Nanobody changes against a pentraxin family member

Target, a pentraxin family member from Colubroidea: MKSFFSFLLLLSDLLGTLSQENLEGKAFVFPLASNMVFVKLMMDLQKPLTSFTVCERFQTEVVRPFVLFSYATKDDDNEFLLHTSKQNILSVFMKQGIINFDISKTPTSSSCKEHLCFTWESKTGLASLWWNGQPLPRKIIMKNLVVQGNASIVLGQEQDSFGGQFDASQCFVGEIEDVYFWNRVLQPDEICRVWHNRVVPHPLIDWRELYYETHGDVIVAPSNICACRSEKAWIPKQA

Starting nanobody, numbered sequentially along the chain: EVQLVESGGGVVQPGGSLRLSCVASRINFRTAKMAWYRQTPGNQRDWLATISPGGRTNYADSVKGRFTVSRDNAKNTVYLQMNSLRPEDTALYYCRDFHRDYWGQGTLVTVSS

Co-folded model of the target and the binder:
Amino acid sequence: MKSFFSFLLLLSDLLGTLSQENLEGKAFVFPLASNMVFVKLMMDLQKPLTSFTVCERFQTEVVRPFVLFSYATKDDDNEFLLHTSKQNILSVFMKQGIINFDISKTPTSSSCKEHLCFTWESKTGLASLWWNGQPLPRKIIMKNLVVQGNASIVLGQEQDSFGGQFDASQCFVGEIEDVYFWNRVLQPDEICRVWHNRVVPHPLIDWRELYYETHGDVIVAPSNICACRSEKAWIPKQA
Amino acid sequence: EVQLVESGGGVVQPGGSLRLSCVASRINFRTAKMAWYRQTPGNQRDWLATISPGGRTNYADSVKGRFTVSRDNAKNTVYLQMNSLRPEDTALYYCRDFHRDYWGQGTLVTVSS
Repeated sequence: MKSFFSFLLLLSDLLGTLSQENLEGKAFVFPLASNMVFVKLMMDLQKPLTSFTVCERFQTEVVRPFVLFSYATKDDDNEFLLHTSKQNILSVFMKQGIINFDISKTPTSSSCKEHLCFTWESKTGLASLWWNGQPLPRKIIMKNLVVQGNASIVLGQEQDSFGGQFDASQCFVGEIEDVYFWNRVLQPDEICRVWHNRVVPHPLIDWRELYYETHGDVIVAPSNICACRSEKAWIPKQA
Repeated sequence: EVQLVESGGGVVQPGGSLRLSCVASRINFRTAKMAWYRQTPGNQRDWLATISPGGRTNYADSVKGRFTVSRDNAKNTVYLQMNSLRPEDTALYYCRDFHRDYWGQGTLVTVSS
């Protein structure tokens, strides 16, 4: 039946595309501000978390607030959120808890991309942010919180309900790559390895074996180079 | 500039009720997660409640069952209905744009006989 086949194709396009692949050297491109443009990440974790690390690399020209990582559960659509609340402020939300990291004094990345890793552990509430390979002073958020599993994890949008209710005014526009999530606090040497695009074992979200759905106009494309090689980079023969 | 203006505070007897309002301007209110806090002379602002753009609410244990947060997106207004008021509810009450970190100036609630 021709119309039935066309209907199935339309449903596939509307529901997004589930994929599993190695995305090394590739990025998600979020080309425009829209509440229909996002990536859903699949993490097979039912058990609660008492610690975790999330890392990602991104490039954007957006100067308004935007979301970097949204982790919703049926308990709270704001179970964990990485968000830029103001210029040079990275805000971390965990349920009703809020902490802010001032990145204005961190060194500018030598590339066109920014990189972050955030770690948290329940017993102390200790939270660490590493920005472009450099740690900021640590903070305390939600001591003794247990972060629920069975999460809806979204890039590009902030969730105002479990898996939905997106807002284009806070959406991410630009490129995201190298997204990883561990159910443990990475040690400083491990964070440095991640920053250098080296392997750190046993992530639950693994850019090298990513399970994801793209929605709307998200494109998977080769990662940007940050600068052309200099045409005048001539090195004389050494005497 | 962003403004959050609280109103509806006043003096009320124990067991009474008050309804606080917070009118927002120069923010995209339809997409804002809004919160209520209160502060006593001990200098700590205590979180009371949040309401998401879609209407999902969360409450601190100290006010659950007595306070209700609601919103009217057409009026850019968030409300806090306070019932069964107690002397320990006496405080300066603030609304906040939860993610964007904008605060109002506060409205005073006094619960005394």

All structures and effects on binding described here are computed predictions, not laboratory measurements.

1. Q: What happens on changing the nanobody's glycine 54 to leucine in CDR2 and histidine 99 to lysine in CDR3? A: The modelled interface deteriorates. Gly54 grazes target Gln165, while His99 hydrogen-bonds to target Asn78 and Ser85 and rests against Leu81, Phe93 and Glu158. The variant cannot be placed reliably, and this trial alone cannot separate the changes. The starting design remains the parent sequence.

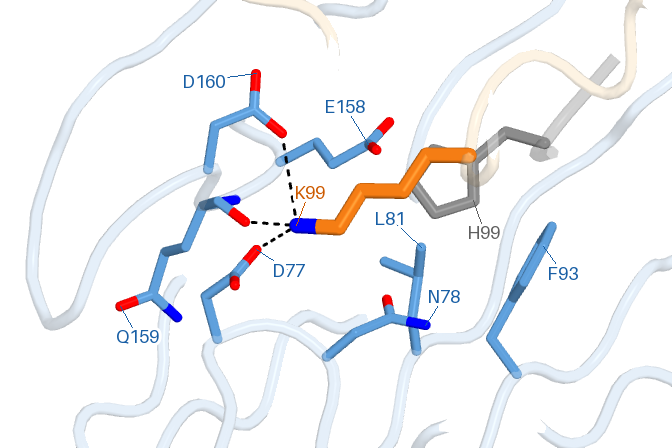
Histidine 99 (gray) to lysine (orange), with target residues in blue, including Asn78, Leu81, Phe93 and Glu158. Only one of the repeated predictions is pictured each time, with dashes for its possible hydrogen bonds; the description keeps to bonds found in a majority of the models.

2. Q: What does glycine 54 to leucine do alone? A: It is predicted to be harmful and is dropped. Glycine's faint contact with target Gln165 explains little, and leucine's position is uncertain. The loop may need glycine's small size or backbone freedom.

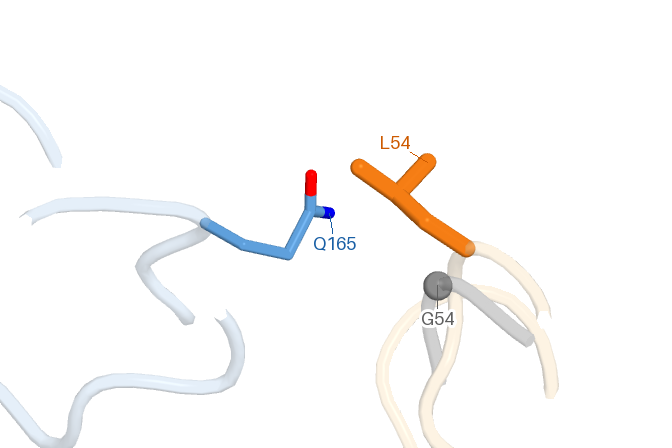
Glycine 54 to leucine, with target Gln165.

3. Q: How does histidine 99 to valine fare? A: The modelled interaction gets stronger, and Val99 enters the parent sequence. Valine gives up histidine's hydrogen bonds but still lies against target Leu81, Phe93 and Glu158, and adds His83. A compact hydrophobic side chain apparently suits this partly nonpolar patch.

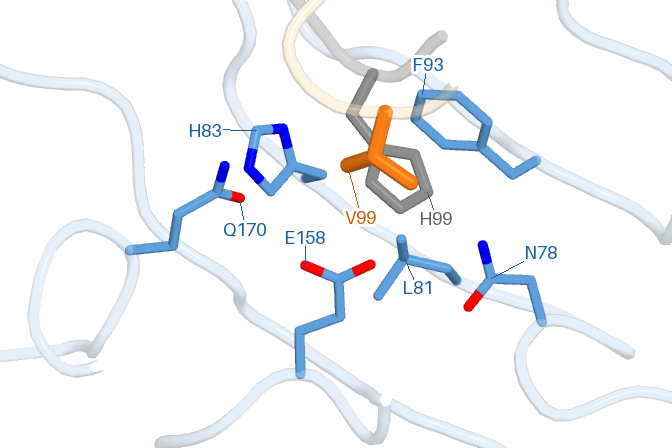
Histidine 99 to valine, with target Leu81, His83, Phe93 and Glu158.

4. Q: What about arginine 30 to leucine in CDR1? A: It is predicted to be harmless but brings no gain, so Arg30 stays. A backbone hydrogen bond to target Gln165 gives way to a glancing contact, suggesting that neither this bond nor the charge matters much.

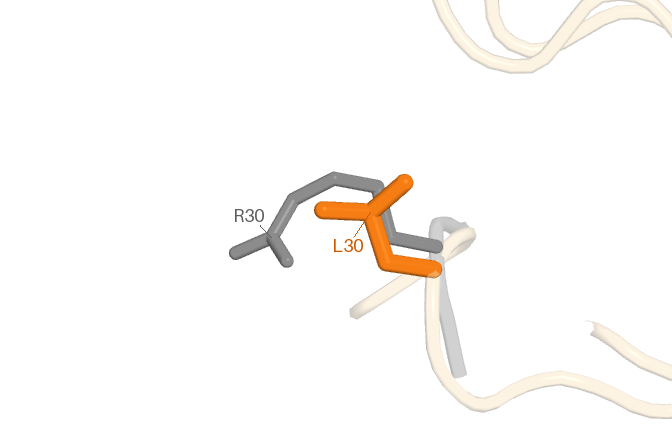
Arginine 30 to leucine, with no target residue near enough to draw.

5. Q: What follows from valine 99 to threonine with aspartate 101 to proline, both in CDR3? A: The modelled interface deteriorates sharply, and neither is kept. Val99 sits in the target's Leu81 and Phe93 patch, Asp101 only skims target Lys86, and the variant's contacts are uncertain. A hydroxyl in nonpolar surroundings or a proline-distorted loop could be responsible.

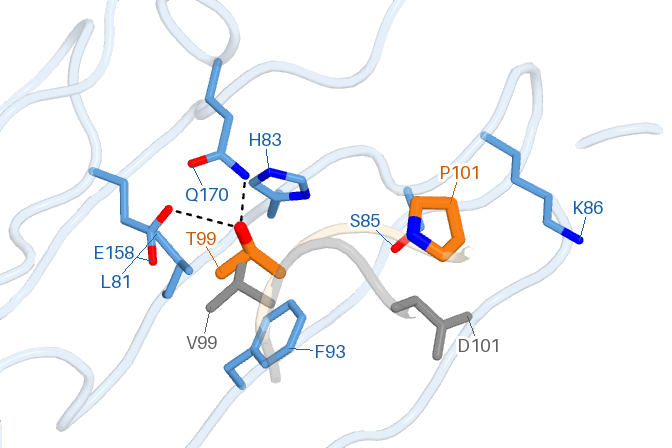
Valine 99 to threonine and aspartate 101 to proline, with target Leu81, Lys86 and Phe93.

6. Q: What is the effect of proline 53 to lysine in CDR2? A: It is predicted to destabilize the complex, so Pro53 stays. Proline rests against target Asp160, whereas the lysine variant finds no dependable placement. Lysine's length may outweigh any attraction to that acid.

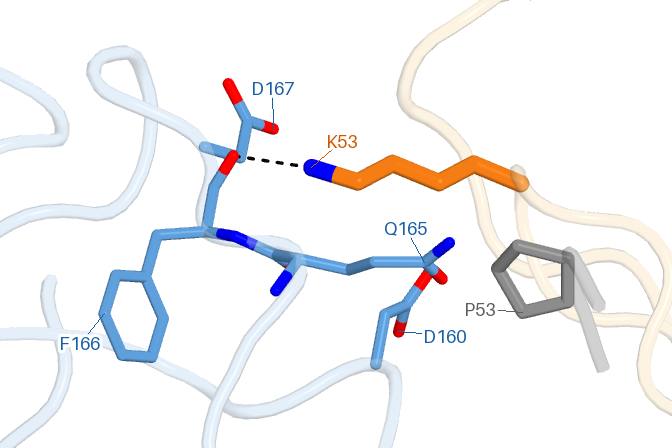
Proline 53 to lysine, with target Asp160, Gln165, Phe166 and Asp167.

7. Q: How about asparagine 28 to lysine in CDR1 with proline 53 to histidine? A: The modelled interaction gets weaker, and both are dropped. Asn28 hardly reaches target Asp167, while Pro53 leans on target Asp160. The new arrangement is unclear, leaving crowding at 53 plausible but unproven.

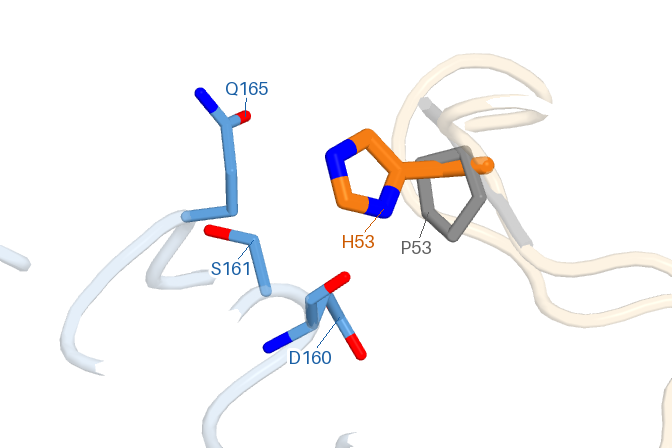
Proline 53 to histidine, with target Asp160, Ser161 and Gln165.

8. Q: What comes of phenylalanine 98 to methionine with arginine 100 to serine in CDR3? A: The pair is predicted to be very harmful and is discarded. Phe98 nestles against target Phe93, Gln96 and Ile98, and Arg100 forms a salt bridge with target Asp167. Without the ring and the charge, no convincing complex emerges; either loss could dominate.

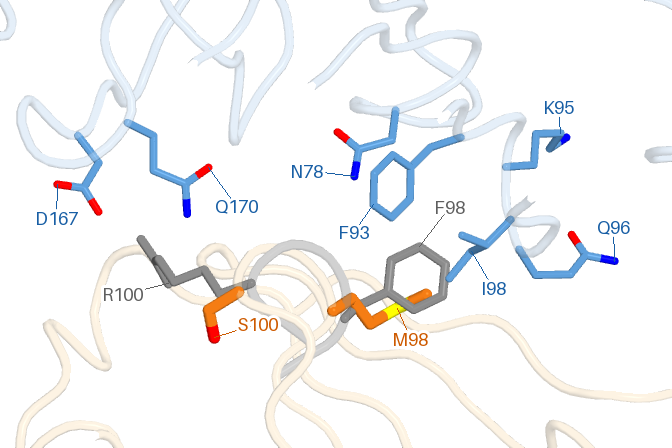
Phenylalanine 98 to methionine and arginine 100 to serine, overlaid on the parent's pose, with target Phe93, Ile98 and Asp167.

9. Q: What do asparagine 28 to histidine and valine 99 to glycine do together? A: The modelled interaction gets much weaker, so the parent sequence stands. The variant's contacts cannot be trusted. Asn28 is marginal, whereas glycine removes the side chain meeting target Leu81 and Phe93, the likelier cause, though not an isolated one.

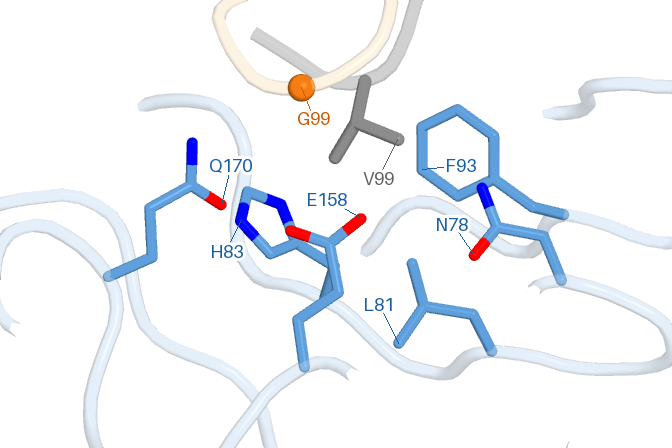
Valine 99 to glycine, overlaid on the parent's pose, with target Leu81, His83 and Phe93.

10. Q: What about threonine 31 to leucine in CDR1 with proline 53 to leucine? A: They are predicted to destabilize the complex severely and are dropped. Thr31 hydrogen-bonds to target Asp167, and Pro53 meets target Asp160. The leucines cannot be located with confidence, but either may be too bulky and greasy for this acidic surface.

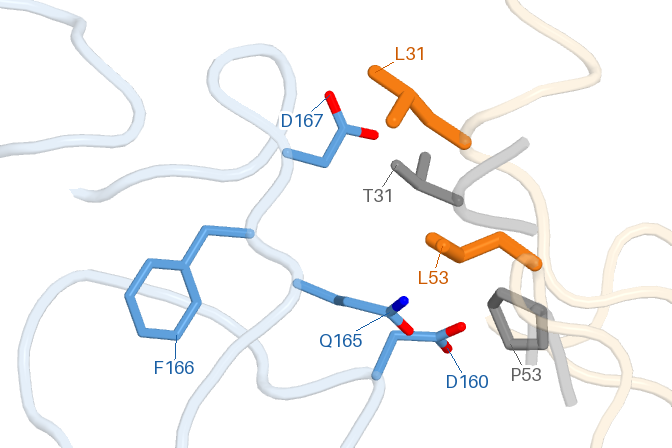
Threonine 31 to leucine and proline 53 to leucine, with target Asp160 and Asp167.

11. Q: How do proline 53 to alanine and arginine 56 to glutamine fare in CDR2? A: The modelled interface improves, and both join the parent sequence. Ala53 keeps the contact with target Asp160, adds Gln165 and gains a backbone-to-backbone hydrogen bond with Asp160, perhaps through the amide hydrogen that proline lacks. Arg56 hydrogen-bonds to the target's Lys74 backbone and leans on Asp75; Gln56 bonds to both backbones. Neither change can be credited alone.

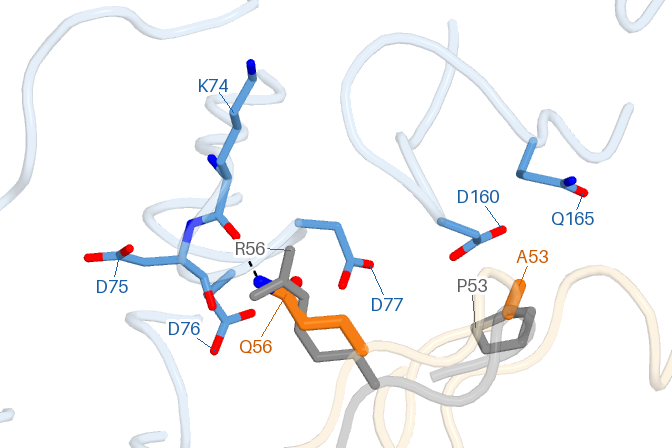
Proline 53 to alanine and arginine 56 to glutamine, with target Lys74, Asp75, Asp160 and Gln165.

12. Q: What does phenylalanine 98 to glutamate do? A: It is predicted to be very harmful, so Phe98 stays. The ring's contacts with target Phe93, Gln96 and Ile98 give way to an uncertain arrangement, probably because burying a charge against this largely hydrophobic surface is costly.

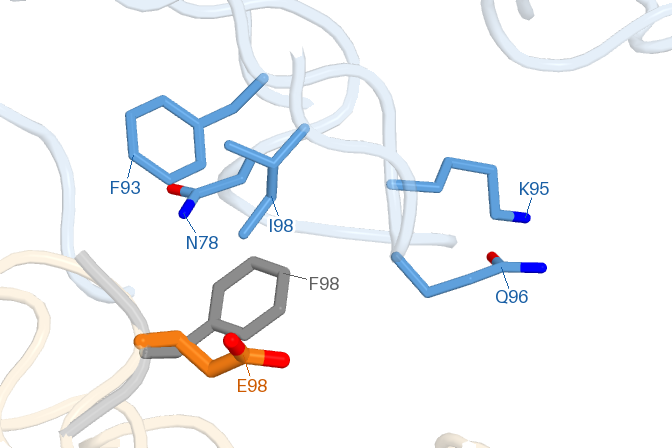
Phenylalanine 98 to glutamate, overlaid on the parent's pose, with target Phe93, Gln96 and Ile98.

13. Q: What follows from lysine 33 to arginine in CDR1? A: The modelled interaction gets weaker, and Lys33 is retained. Both residues form salt bridges with target Asp76 and Asp77, and arginine also reaches Asn78. Nanobody Arg30, Thr31 and Asp101 gain contacts with target Gln165, Asp160 and Lys86, respectively, but Ala53 loses its backbone bond to target Asp160. The larger side chain may shift the fit unfavorably despite these additions.

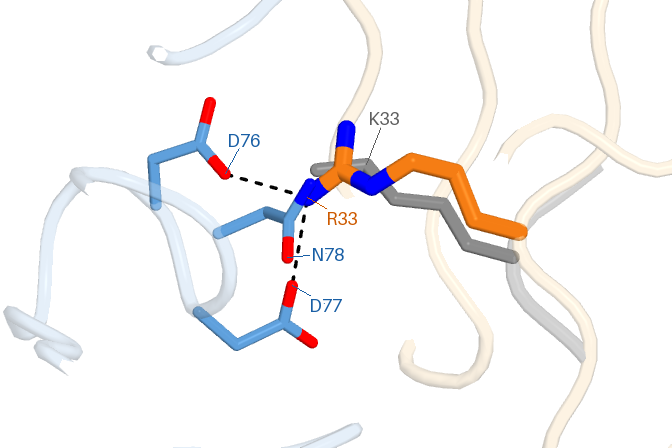
Lysine 33 to arginine, with target Asp76, Asp77 and Asn78.

14. Q: What happens when asparagine 28 to arginine accompanies arginine 96 to glutamate, a CDR3 change? A: The modelled interface deteriorates greatly, and neither is kept. Asn28 and Arg96 only brush target Asp167 and Ile98, respectively, and the variant has no reliable placement, so contacts do not explain the result.

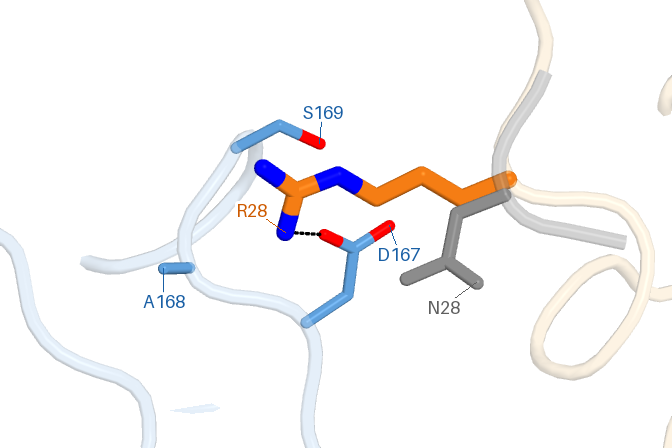
Asparagine 28 to arginine, with target Asp167, Ala168 and Ser169.

15. Q: What is the effect of serine 52 to asparagine in CDR2? A: It is predicted to stabilize the complex and enters the parent sequence. Serine scarcely reaches target Asp77 and Asp160; asparagine presses against Asp77 and hydrogen-bonds to it, presumably thanks to its longer reach. Nanobody Arg100 also picks up contact with target Gln170.

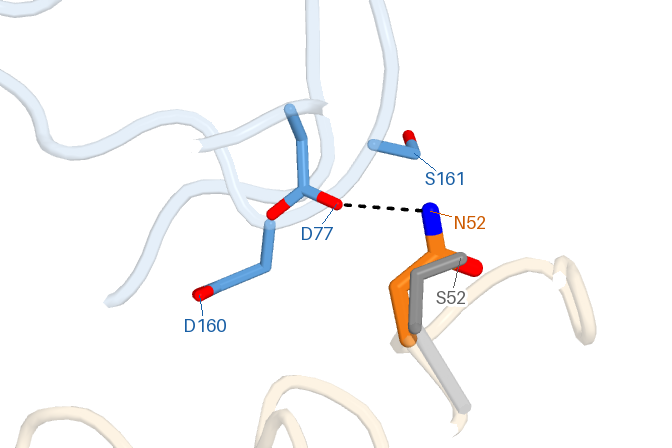
Serine 52 to asparagine, with target Asp77, Asp160 and Ser161.

16. Q: How does asparagine 28 to tyrosine fare? A: The change is predicted to be harmful and is dropped. Both residues merely graze target Asp167, so contacts offer no explanation. Changes at 28 may therefore have mattered in the earlier pairs too.

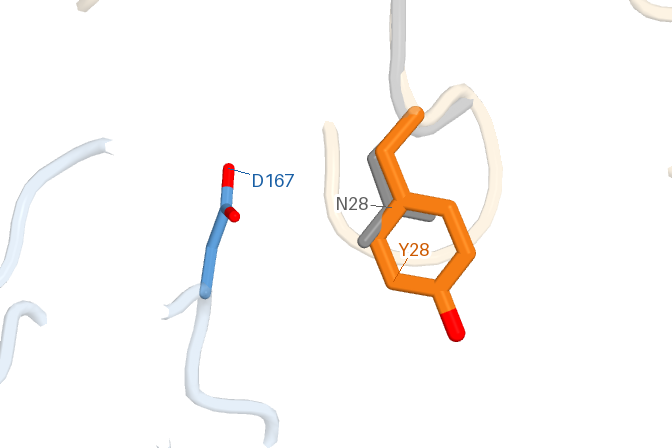
Asparagine 28 to tyrosine, with target Asp167.

17. Q: What does lysine 33 to methionine do? A: The modelled interaction gets far weaker, so Lys33 stays. Methionine is similar in size but cannot form lysine's salt bridges with target Asp76 and Asp77, and no credible complex emerges. Since arginine costs less, positive charge appears important here.

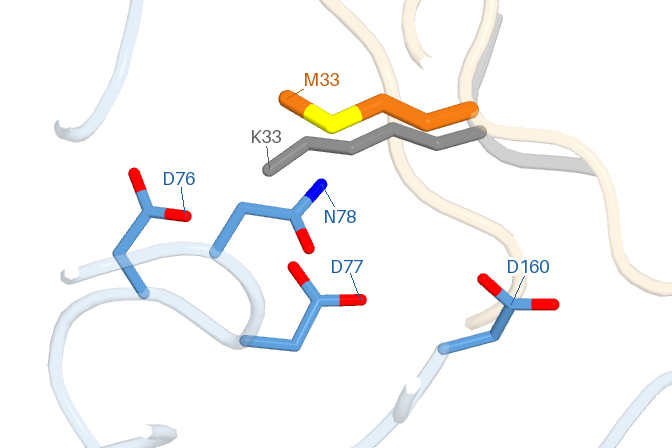
Lysine 33 to methionine, with target Asp76, Asp77, Asn78 and Asp160.

The best design combines serine 52 to asparagine, proline 53 to alanine, arginine 56 to glutamine and histidine 99 to valine. Its modelled interface improves greatly on the start and is predicted with moderate confidence.

Final nanobody: EVQLVESGGGVVQPGGSLRLSCVASRINFRTAKMAWYRQTPGNQRDWLATINAGGQTNYADSVKGRFTVSRDNAKNTVYLQMNSLRPEDTALYYCRDFVRDYWGQGTLVTVSS

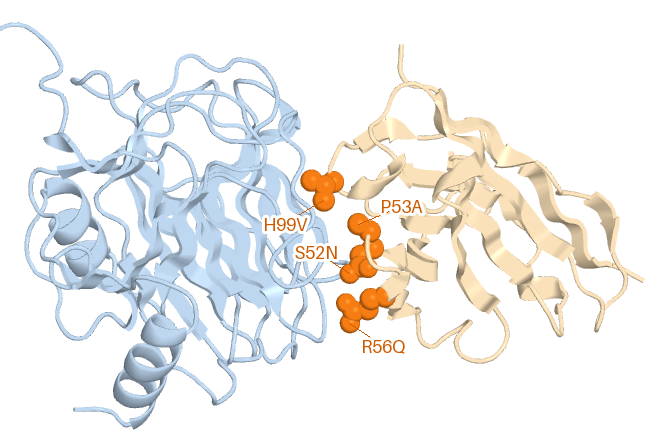
The final complex, with the target pale blue, the nanobody pale orange and the changed side chains as orange spheres.

Against this target, the predictions favor a hydrophobic CDR3 contact supported by polar and charged partners for the target's aspartates. Aromatic Phe98 and compact, nonpolar Val99 cover the patch around target Phe93, while framework Trp47 meets target Gln96. Positive Lys33 pairs with target Asp76 and Asp77, and Arg100 with target Asp167, which the nanobody's Thr31 also touches. In CDR2, the predictions favor an amide at 52 for target Asp77, plus small Ala53 and polar Gln56, tested only together, for bonds to the target backbone.

They disfavor glutamate at 98, lysine at 53, leucine at 54, tyrosine at 28, and methionine or even arginine at 33. Paired changes suggest, less firmly, avoiding other bulky residues at 53, threonine or glycine at 99, and loss of the charge at 100.